A nanobody against a DUF177 domain-containing protein

The starting design was a nanobody of 115 residues with no reliably modelled position on its target, a DUF177 domain-containing protein from the Terrabacteria group. All structures and binding effects described here came from computation rather than measurement.

Target sequence, possibly a single domain: MKIDLRKLYSLASVDVDGVITFPEERLKSAGIIRLEDVNVHGKAIINYEDEIELDLDLSGKMYLPCAISLEEVEVPFATKIEEIIGENNINNNFYLDLSDILWENIVLEIPIKVVKEGVQLETSSGKGWSVEEN

Starting nanobody: QVQLQESGGGLVQAGGSLRLSCAVSGIEFTSVYLYWYRQAPGKQRELVAIITLRGIQLYADSAKGRFTISRDNTKNTVYLQMDNLKPEDTAVYYCNADDGLRQYWGQGTQVTVSS

Co-folded model of the target and the binder:
């Protein structure tokens, strides 16, 4: 997912809207079986310091193995990205590629352990899935 | 009236240097983003460099490391220093100013790089 820097600097704000996918290699290395419906919605703006600020909502579904049965568990996630972009992330061909920033924020949403509903006697959260606390 | 006037183009041998200037009048110079574009014969106009209000510089991959955009707010002038010129840099070079509402264009200056 790429932002046109010419438009961003000309308009001082651009909308960011879309669906993003990641290479299977990234999913495997993070222990994710698959990702679905990964949506990005928000804005990139130029602040009073002439810096690029991201204000994005990132959501989707990750599918993880149950810690006990290894059956697939659907784990919805939603997070907000509020970041100032460093110069090292700016592409010299007049675009900003969001892929690495978005991926790192997805990785932060991976729960330590998931258990499918009905595999453990009682859970500390919701029906259908839970996150182990402590 | 807003006016942009490019100068400094010409004929140069490969490996040489040129400095383009663009004088801007009729608009608040410190309120605009400044751009250099170029158009080679038979090609679409392409963006070469951007300089922001605070002097942040962005370049096309073809220009990075060889070209330097700069602005002088006391002279209302934007520059493009072009070093290590190649025949593929042959084009008409245009300056462009953008105030967030309108874009303003100069008439262009010819740069010809001979082998």
């Amino acid at each position: 997912m790429k932002i046109d820097l010419r438009k961003l600097y000309s308009l001082a704000s651009v909308d960011v809207d879309g669906v993003i996918t990641f290479p299977e290699e990234r999913l495997k290395s993070a222990g994710i079986i698959r990702l679905e419906d990964v949506n990005v919605h928000g804005k990139a703006i130029i602040n009073y310091e002439d810096e690029i600020e991201l204000d994005l909502d990132l959501s989707g579904k990750m599918y993880l193995p149950c810690a006990i049965s290894l059956e697939e568990v659907e784990v919805p996630f939603a997070t907000k990205i509020e970041e100032i972009i460093g110069e090292n992330n700016i592409n010299n061909n007049f675009y900003l590629d969001l892929s690495d920033i978005l991926w790192e924020n997805i990785v932060l949403e991976i729960p330590i352990k998931v258990v499918k509903e009905g595999v453990q006697l009682e859970t500390s959260s919701g029906k259908g899935w839970s996150v182990e606390e402590n | 009236q807003v006016q942009l006037q490019e100068s400094g183009g010409g004929l140069v041998q490969a490996g040489g240097s040129l400095r383009l200037s663009c004088a801007v009048s009729g608009i608040e110079f410190t309120s605009v983003y400044l751009y250099w574009y170029r158009q080679a014969p038979g090609k679409q106009r392409e963006l070469v460099a951007i300089i922001t209000l605070r002097g942040i510089q962005l370049y096309a991959d073809s220009a990075k490391g060889r070209f330097t955009i700069s602005r002088d707010n006391t002279k209302n002038t934007v520059y493009l220093q072009m070093d290590n010129l190649k025949p593929e840099d042959t084009a008409v070079y245009y300056c462009n100013a953008d105030d967030g509402l309108r874009q303003y264009w100069g008439q262009g200056t010819q740069v010809t790089v001979s082998s």

Residues are numbered sequentially along each chain, without an antibody numbering scheme. Every change was made in the nanobody, and each design was built on and compared with the best one so far, called the template.

The first design carried Y35L, in CDR1, and its predicted binding was weaker. An aromatic ring and its hydroxyl gave way to a smaller aliphatic side chain. Neither version settled convincingly on the target, so no contact could account for the loss.

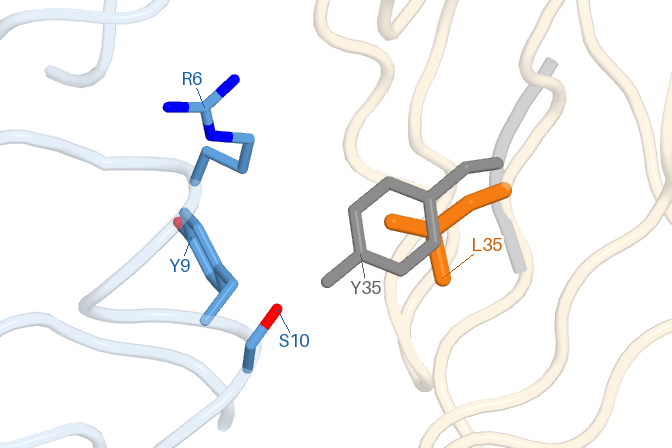
Y35L is shown near target R6, Y9 and S10, with the old side chain gray, the new one orange and target residues blue. Each close-up shows one of several predicted models, with close polar atoms joined by dashes; a bond that most other predictions lack is treated as absent in the text.

I56L, in CDR2, weakened predicted binding. Leucine kept the size and hydrophobicity of isoleucine but moved the branch away from the backbone. The placement remained uncertain, leaving the cause unknown.

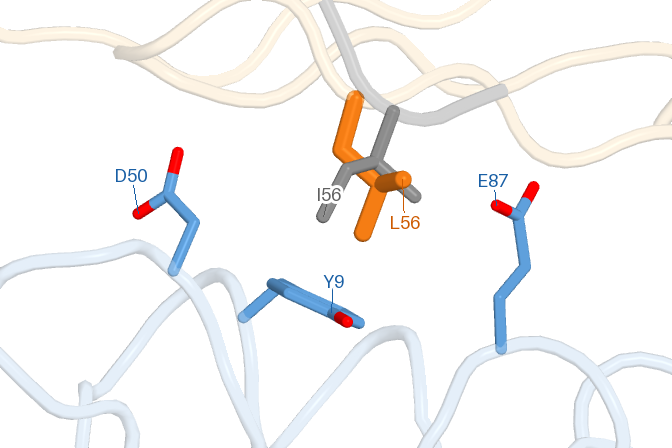
I56L is shown with target Y9, D50 and E87.

With L58M, also in CDR2, predicted binding was weaker. Methionine offered a longer, more flexible hydrophobic chain, but again there was no dependable interface to interpret. The starting design remained the template.

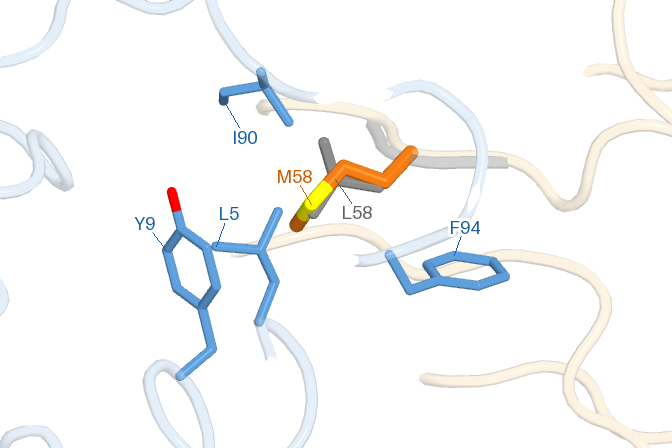
L58M appears beside target L5, Y9, I90 and F94.

R54K, in CDR2, made predicted binding stronger. The nanobody now took up a defined position, in which its K54 lay against target E49 and D50 and formed a backbone hydrogen bond to D50. A positive side chain suits such an acidic patch, but arginine was positive too, so lysine's slimmer tip may have been what mattered. This design became the template.

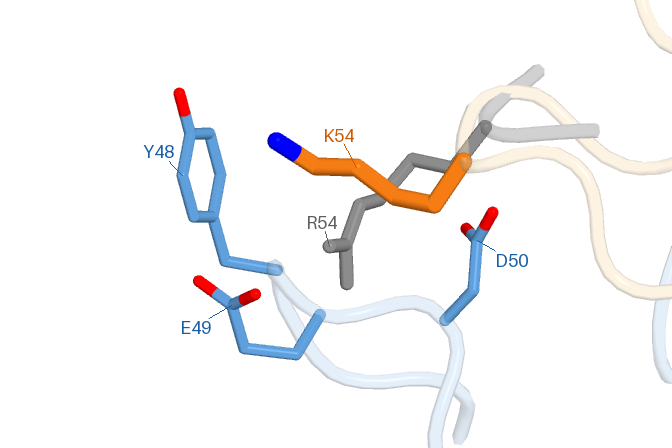
R54K is shown with target Y48, E49 and D50.

T52Y/L53R/K54Y left predicted binding much weaker. In the template, all three CDR2 residues hydrogen-bonded to target D50, T52 through its side chain and the others through their backbones, and T52 also rested on Y9 of a target helix. The new design had no reliable placement. Bulky rings may have crowded this closely fitted turn, though no single change could be blamed.

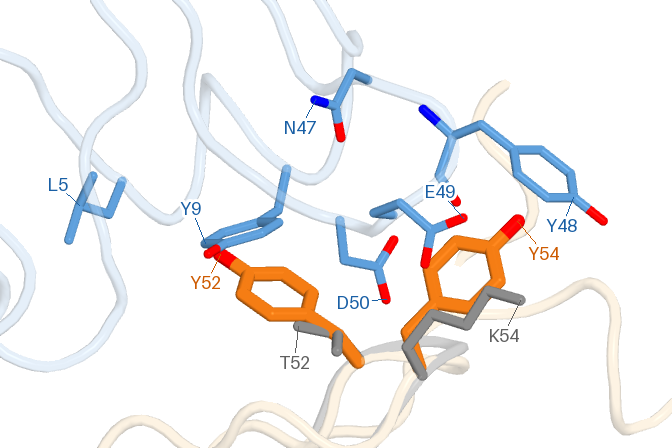
K54Y and T52Y are laid onto the earlier design's pose, with target L5, Y9, N47, Y48, E49 and D50.

For I56F, predicted binding was much weaker. The nanobody's I56 had packed against target D50, and with phenylalanine the complex was no longer well defined. The larger, rigid ring perhaps did not fit the loop as it then stood.

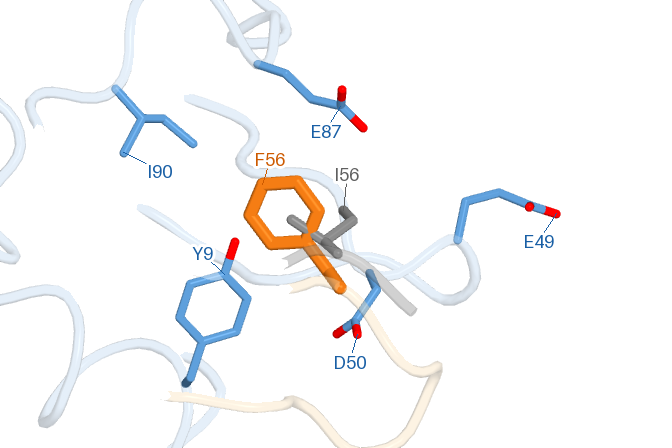
I56F is shown among target Y9, E49, D50, E87 and I90.

I56F/Q57P/L101G gave stronger predicted binding. F56 lay against target E87 instead of D50. P57, like the glutamine before it, made no lasting contact, while G101 in CDR3 just reached target S10, which the leucine had not. The nanobody's L53 gained packing on target D50 and its K54 a hydrogen bond to the E49 backbone, while its D61 lost contact with target N93.

Since I56F alone had been harmful, one or both of its companions evidently altered the balance. Proline may have stiffened CDR2, or glycine may have let CDR3 approach the helix. All three changes passed into the template.

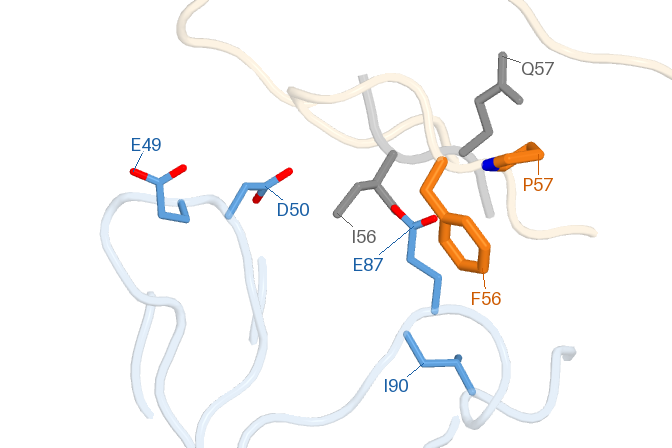
I56F and Q57P are shown with target E49, D50, E87 and I90.

T52R/L58K/D98N made predicted binding much weaker. In the template, T52 touched target Y9, L58 nestled among target Y9, I90 and F94, and D98 in CDR3 hydrogen-bonded to target S10. With the changes, the model could not place the nanobody dependably. Putting a charge into the hydrophobic cluster was a plausible cause, but so were the extra bulk at 52 and the loss of the carboxylate at 98.

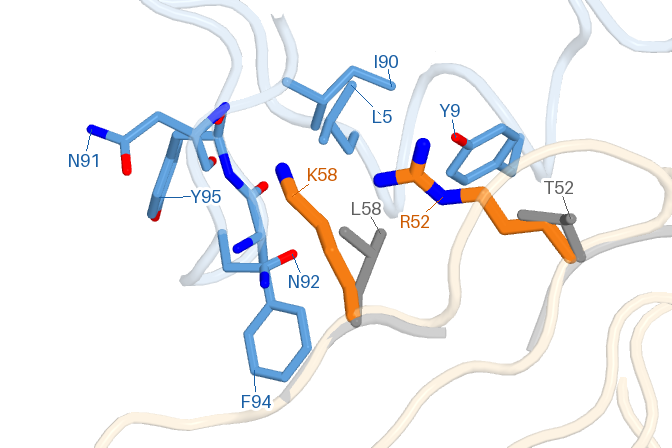
L58K and T52R are laid onto the earlier design's pose, with target L5, Y9, I90, N91, N92, F94 and Y95.

Predicted binding for I50L/L53R/G101N was weaker. The nanobody's L50 packed on target F94 as isoleucine had. R53 formed a salt bridge with target D50 in place of leucine's packing and backbone hydrogen bond, and N101 lost the light touch on target S10. The new charge pair did not make the combination favorable, and the separate effects were unresolved.

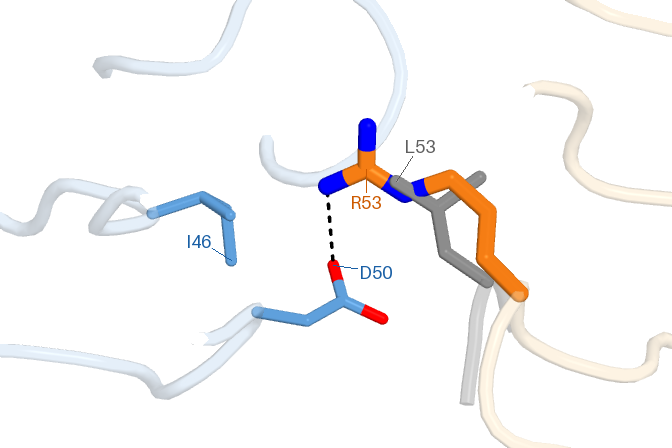
L53R is shown with target I46 and D50.

F56L brought much weaker predicted binding. The nanobody's ring had rested on target E87, and with leucine there the whole placement became uncertain. In this version of CDR2, a broad, flat side chain seemed to provide support that a branched one could not.

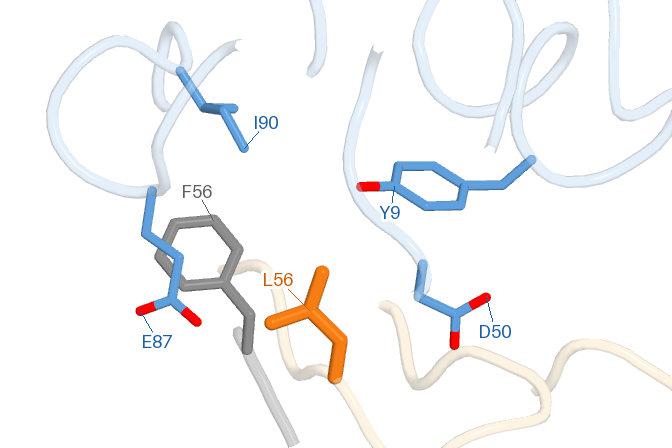
F56L appears with target Y9, D50, E87 and I90.

With G101K, predicted binding was much weaker. Glycine had only grazed target S10, yet replacing it left no well-defined complex. So faint a contact explained little by itself. CDR3 may have needed the space or the backbone freedom that glycine allows.

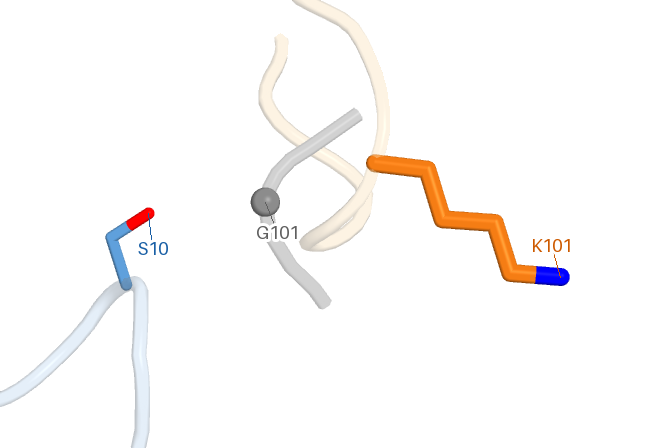
G101K is shown beside target S10.

Y59T/D98Q/G101Y weakened predicted binding greatly. In CDR2, T59 brushed target N92 and F94 but no longer N93. Q98 made only glancing contact with target R6 and S10, giving up aspartate's hydrogen bond to the serine. Y101 found packing on target L11, while the nanobody's K54 lost its bond to the E49 backbone. The added hydrophobic contact apparently could not offset the losses, although their shares were unknown.

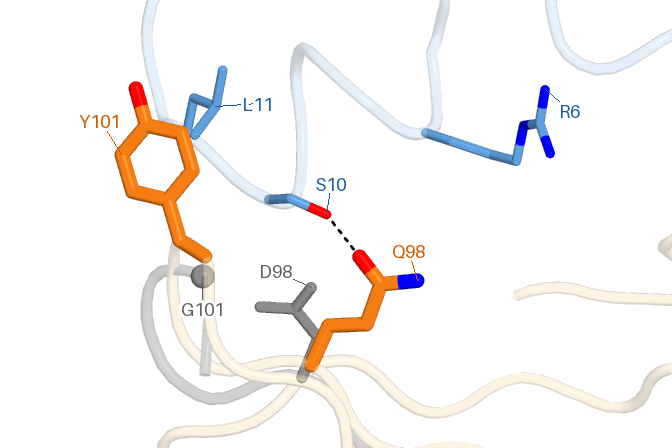
D98Q and G101Y are shown with target R6, S10 and L11.

L53R on its own strengthened predicted binding. Arginine kept leucine's packing and backbone hydrogen bond with target D50, and added a salt bridge to that residue and a hydrogen bond to the backbone of target N47. The nanobody's T52 also gained packing on D50, though its K54 lost the bond to the E49 backbone.

The long side chain with its charged, hydrogen-donating tip appeared well matched to an aspartate with backbone nearby. The result also implied that I50L, G101N or both had caused the earlier loss on this same template. R53 was carried forward.

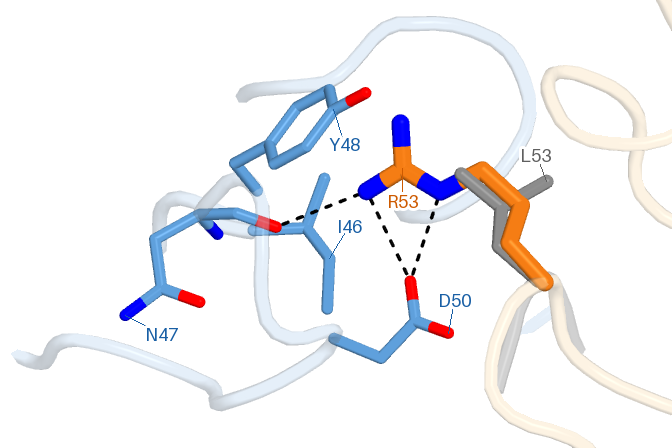
L53R is shown with target I46, N47, Y48 and D50.

Y33R, in CDR1, gave much weaker predicted binding. Tyrosine had packed on target Y9 and D50 and hydrogen-bonded to D50. Arginine still touched Y9 and formed a salt bridge with D50, and the nanobody's L58 gained contact with target N92. However, its T52 lost both the packing on Y9 and the hydrogen bond to D50, and its K54 lost the backbone bond to D50. Another arginine at this aspartate seemed to disrupt more than it supplied.

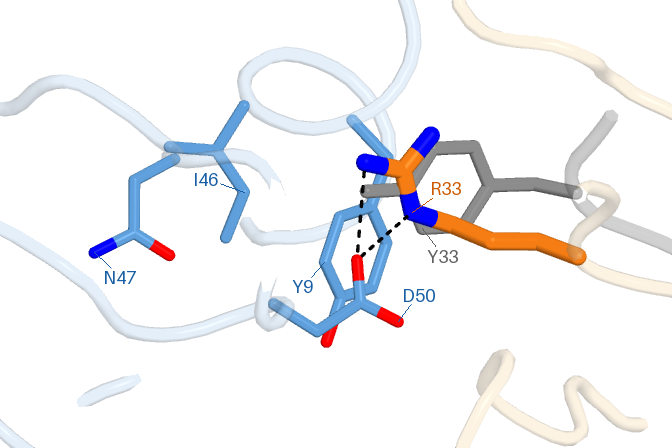
Y33R appears with target Y9, I46, N47 and D50.

For Y33F, predicted binding was stronger. Phenylalanine preserved the packing on target Y9 and D50 and gave up the hydrogen bond. The ring therefore seemed to be the useful part. With CDR2 already bonding to D50, the hydroxyl may not have repaid the cost of shedding its water. This design became the template.

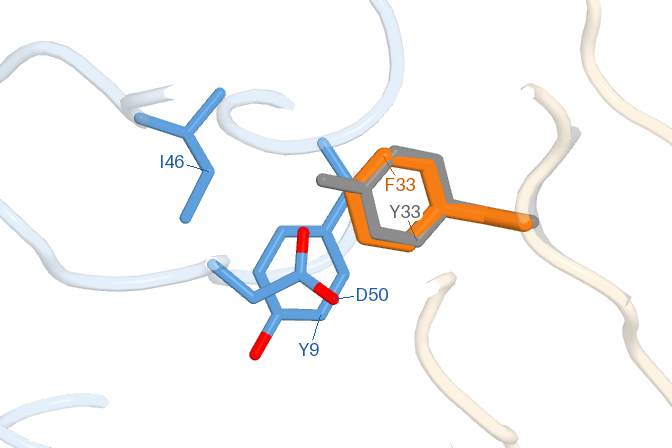
Y33F is shown with target Y9, I46 and D50.

Y35W/T52K/Y59Q made predicted binding much weaker. W35 pressed on target R6 and Y9, which tyrosine had only skimmed. K52 hydrogen-bonded to target Y9 and the D50 backbone instead of the D50 side chain, and Q59 lost a faint contact with target N93. The nanobody's R53 gained packing on D50 while its F33 lost it. The larger residues may have disturbed the fit around that aspartate, but the contacts did not clearly explain so large a drop.

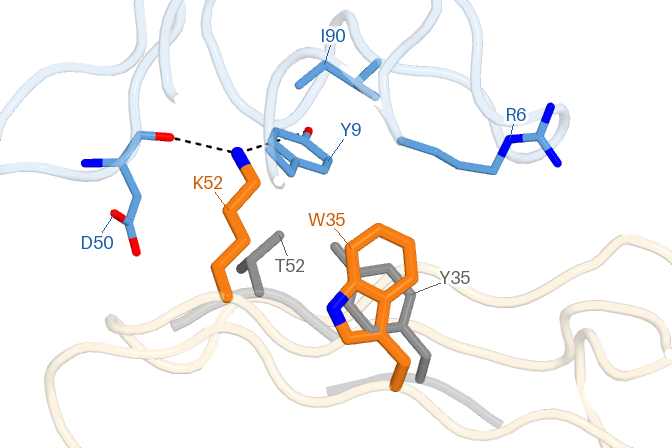
T52K and Y35W are shown with target R6, Y9, D50 and I90.

F56Y left predicted binding essentially unchanged. Tyrosine kept the packing on target E87 and added a hydrogen bond to its backbone, perhaps merely replacing a bond to water. The template kept phenylalanine.

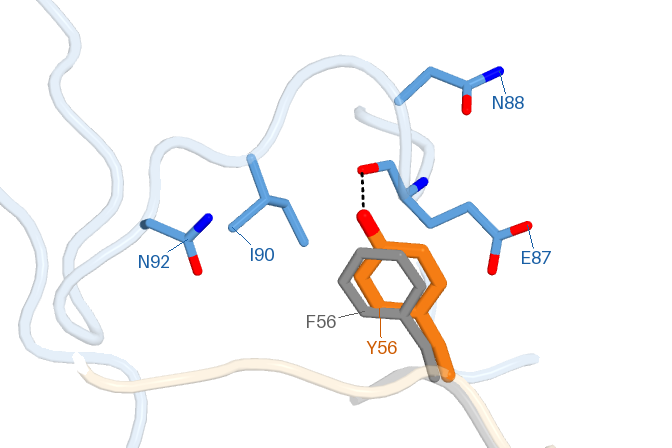
F56Y is shown with target E87, N88, I90 and N92.

The best design overall was the template that acquired F33. It carried Y33F/L53R/R54K/I56F/Q57P/L101G, had a confidently modelled interface, and showed much stronger predicted binding than the start.

Final nanobody: QVQLQESGGGLVQAGGSLRLSCAVSGIEFTSVFLYWYRQAPGKQRELVAIITRKGFPLYADSAKGRFTISRDNTKNTVYLQMDNLKPEDTAVYYCNADDGGRQYWGQGTQVTVSS

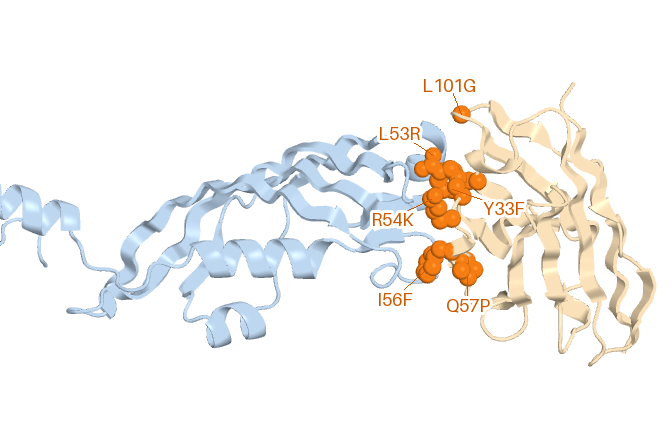
The whole final complex is shown with the target pale blue, the nanobody pale orange and the side chains that differ from the start as orange spheres.

The predictions favored a binder built around target D50 and Y9. At D50, they favored arginine at nanobody position 53 for a salt bridge and a reach to the N47 backbone, and lysine at 54 lying along E49. The small, hydrogen-bonding T52 and the plain ring of F33 each touched both D50 and Y9. The nanobody's hydrophobic I50 and L58, with framework L47 and A60, covered the patch formed by target Y9, I90 and F94. Against target E87, either phenylalanine or tyrosine served at 56 once P57 and G101 were present. At target S10, the nanobody's D98 supplied a side-chain hydrogen bond and its G101 a backbone one.

The predictions disfavored arginine at nanobody position 33, leucine at 56 and lysine at 101. Designs that enlarged T52, put a charge at 58 or replaced D98 also fared poorly, though always alongside other changes. Extra salt bridges and hydrogen bonds offered no assurance of stronger predicted binding, least of all when they disturbed the existing network around target D50.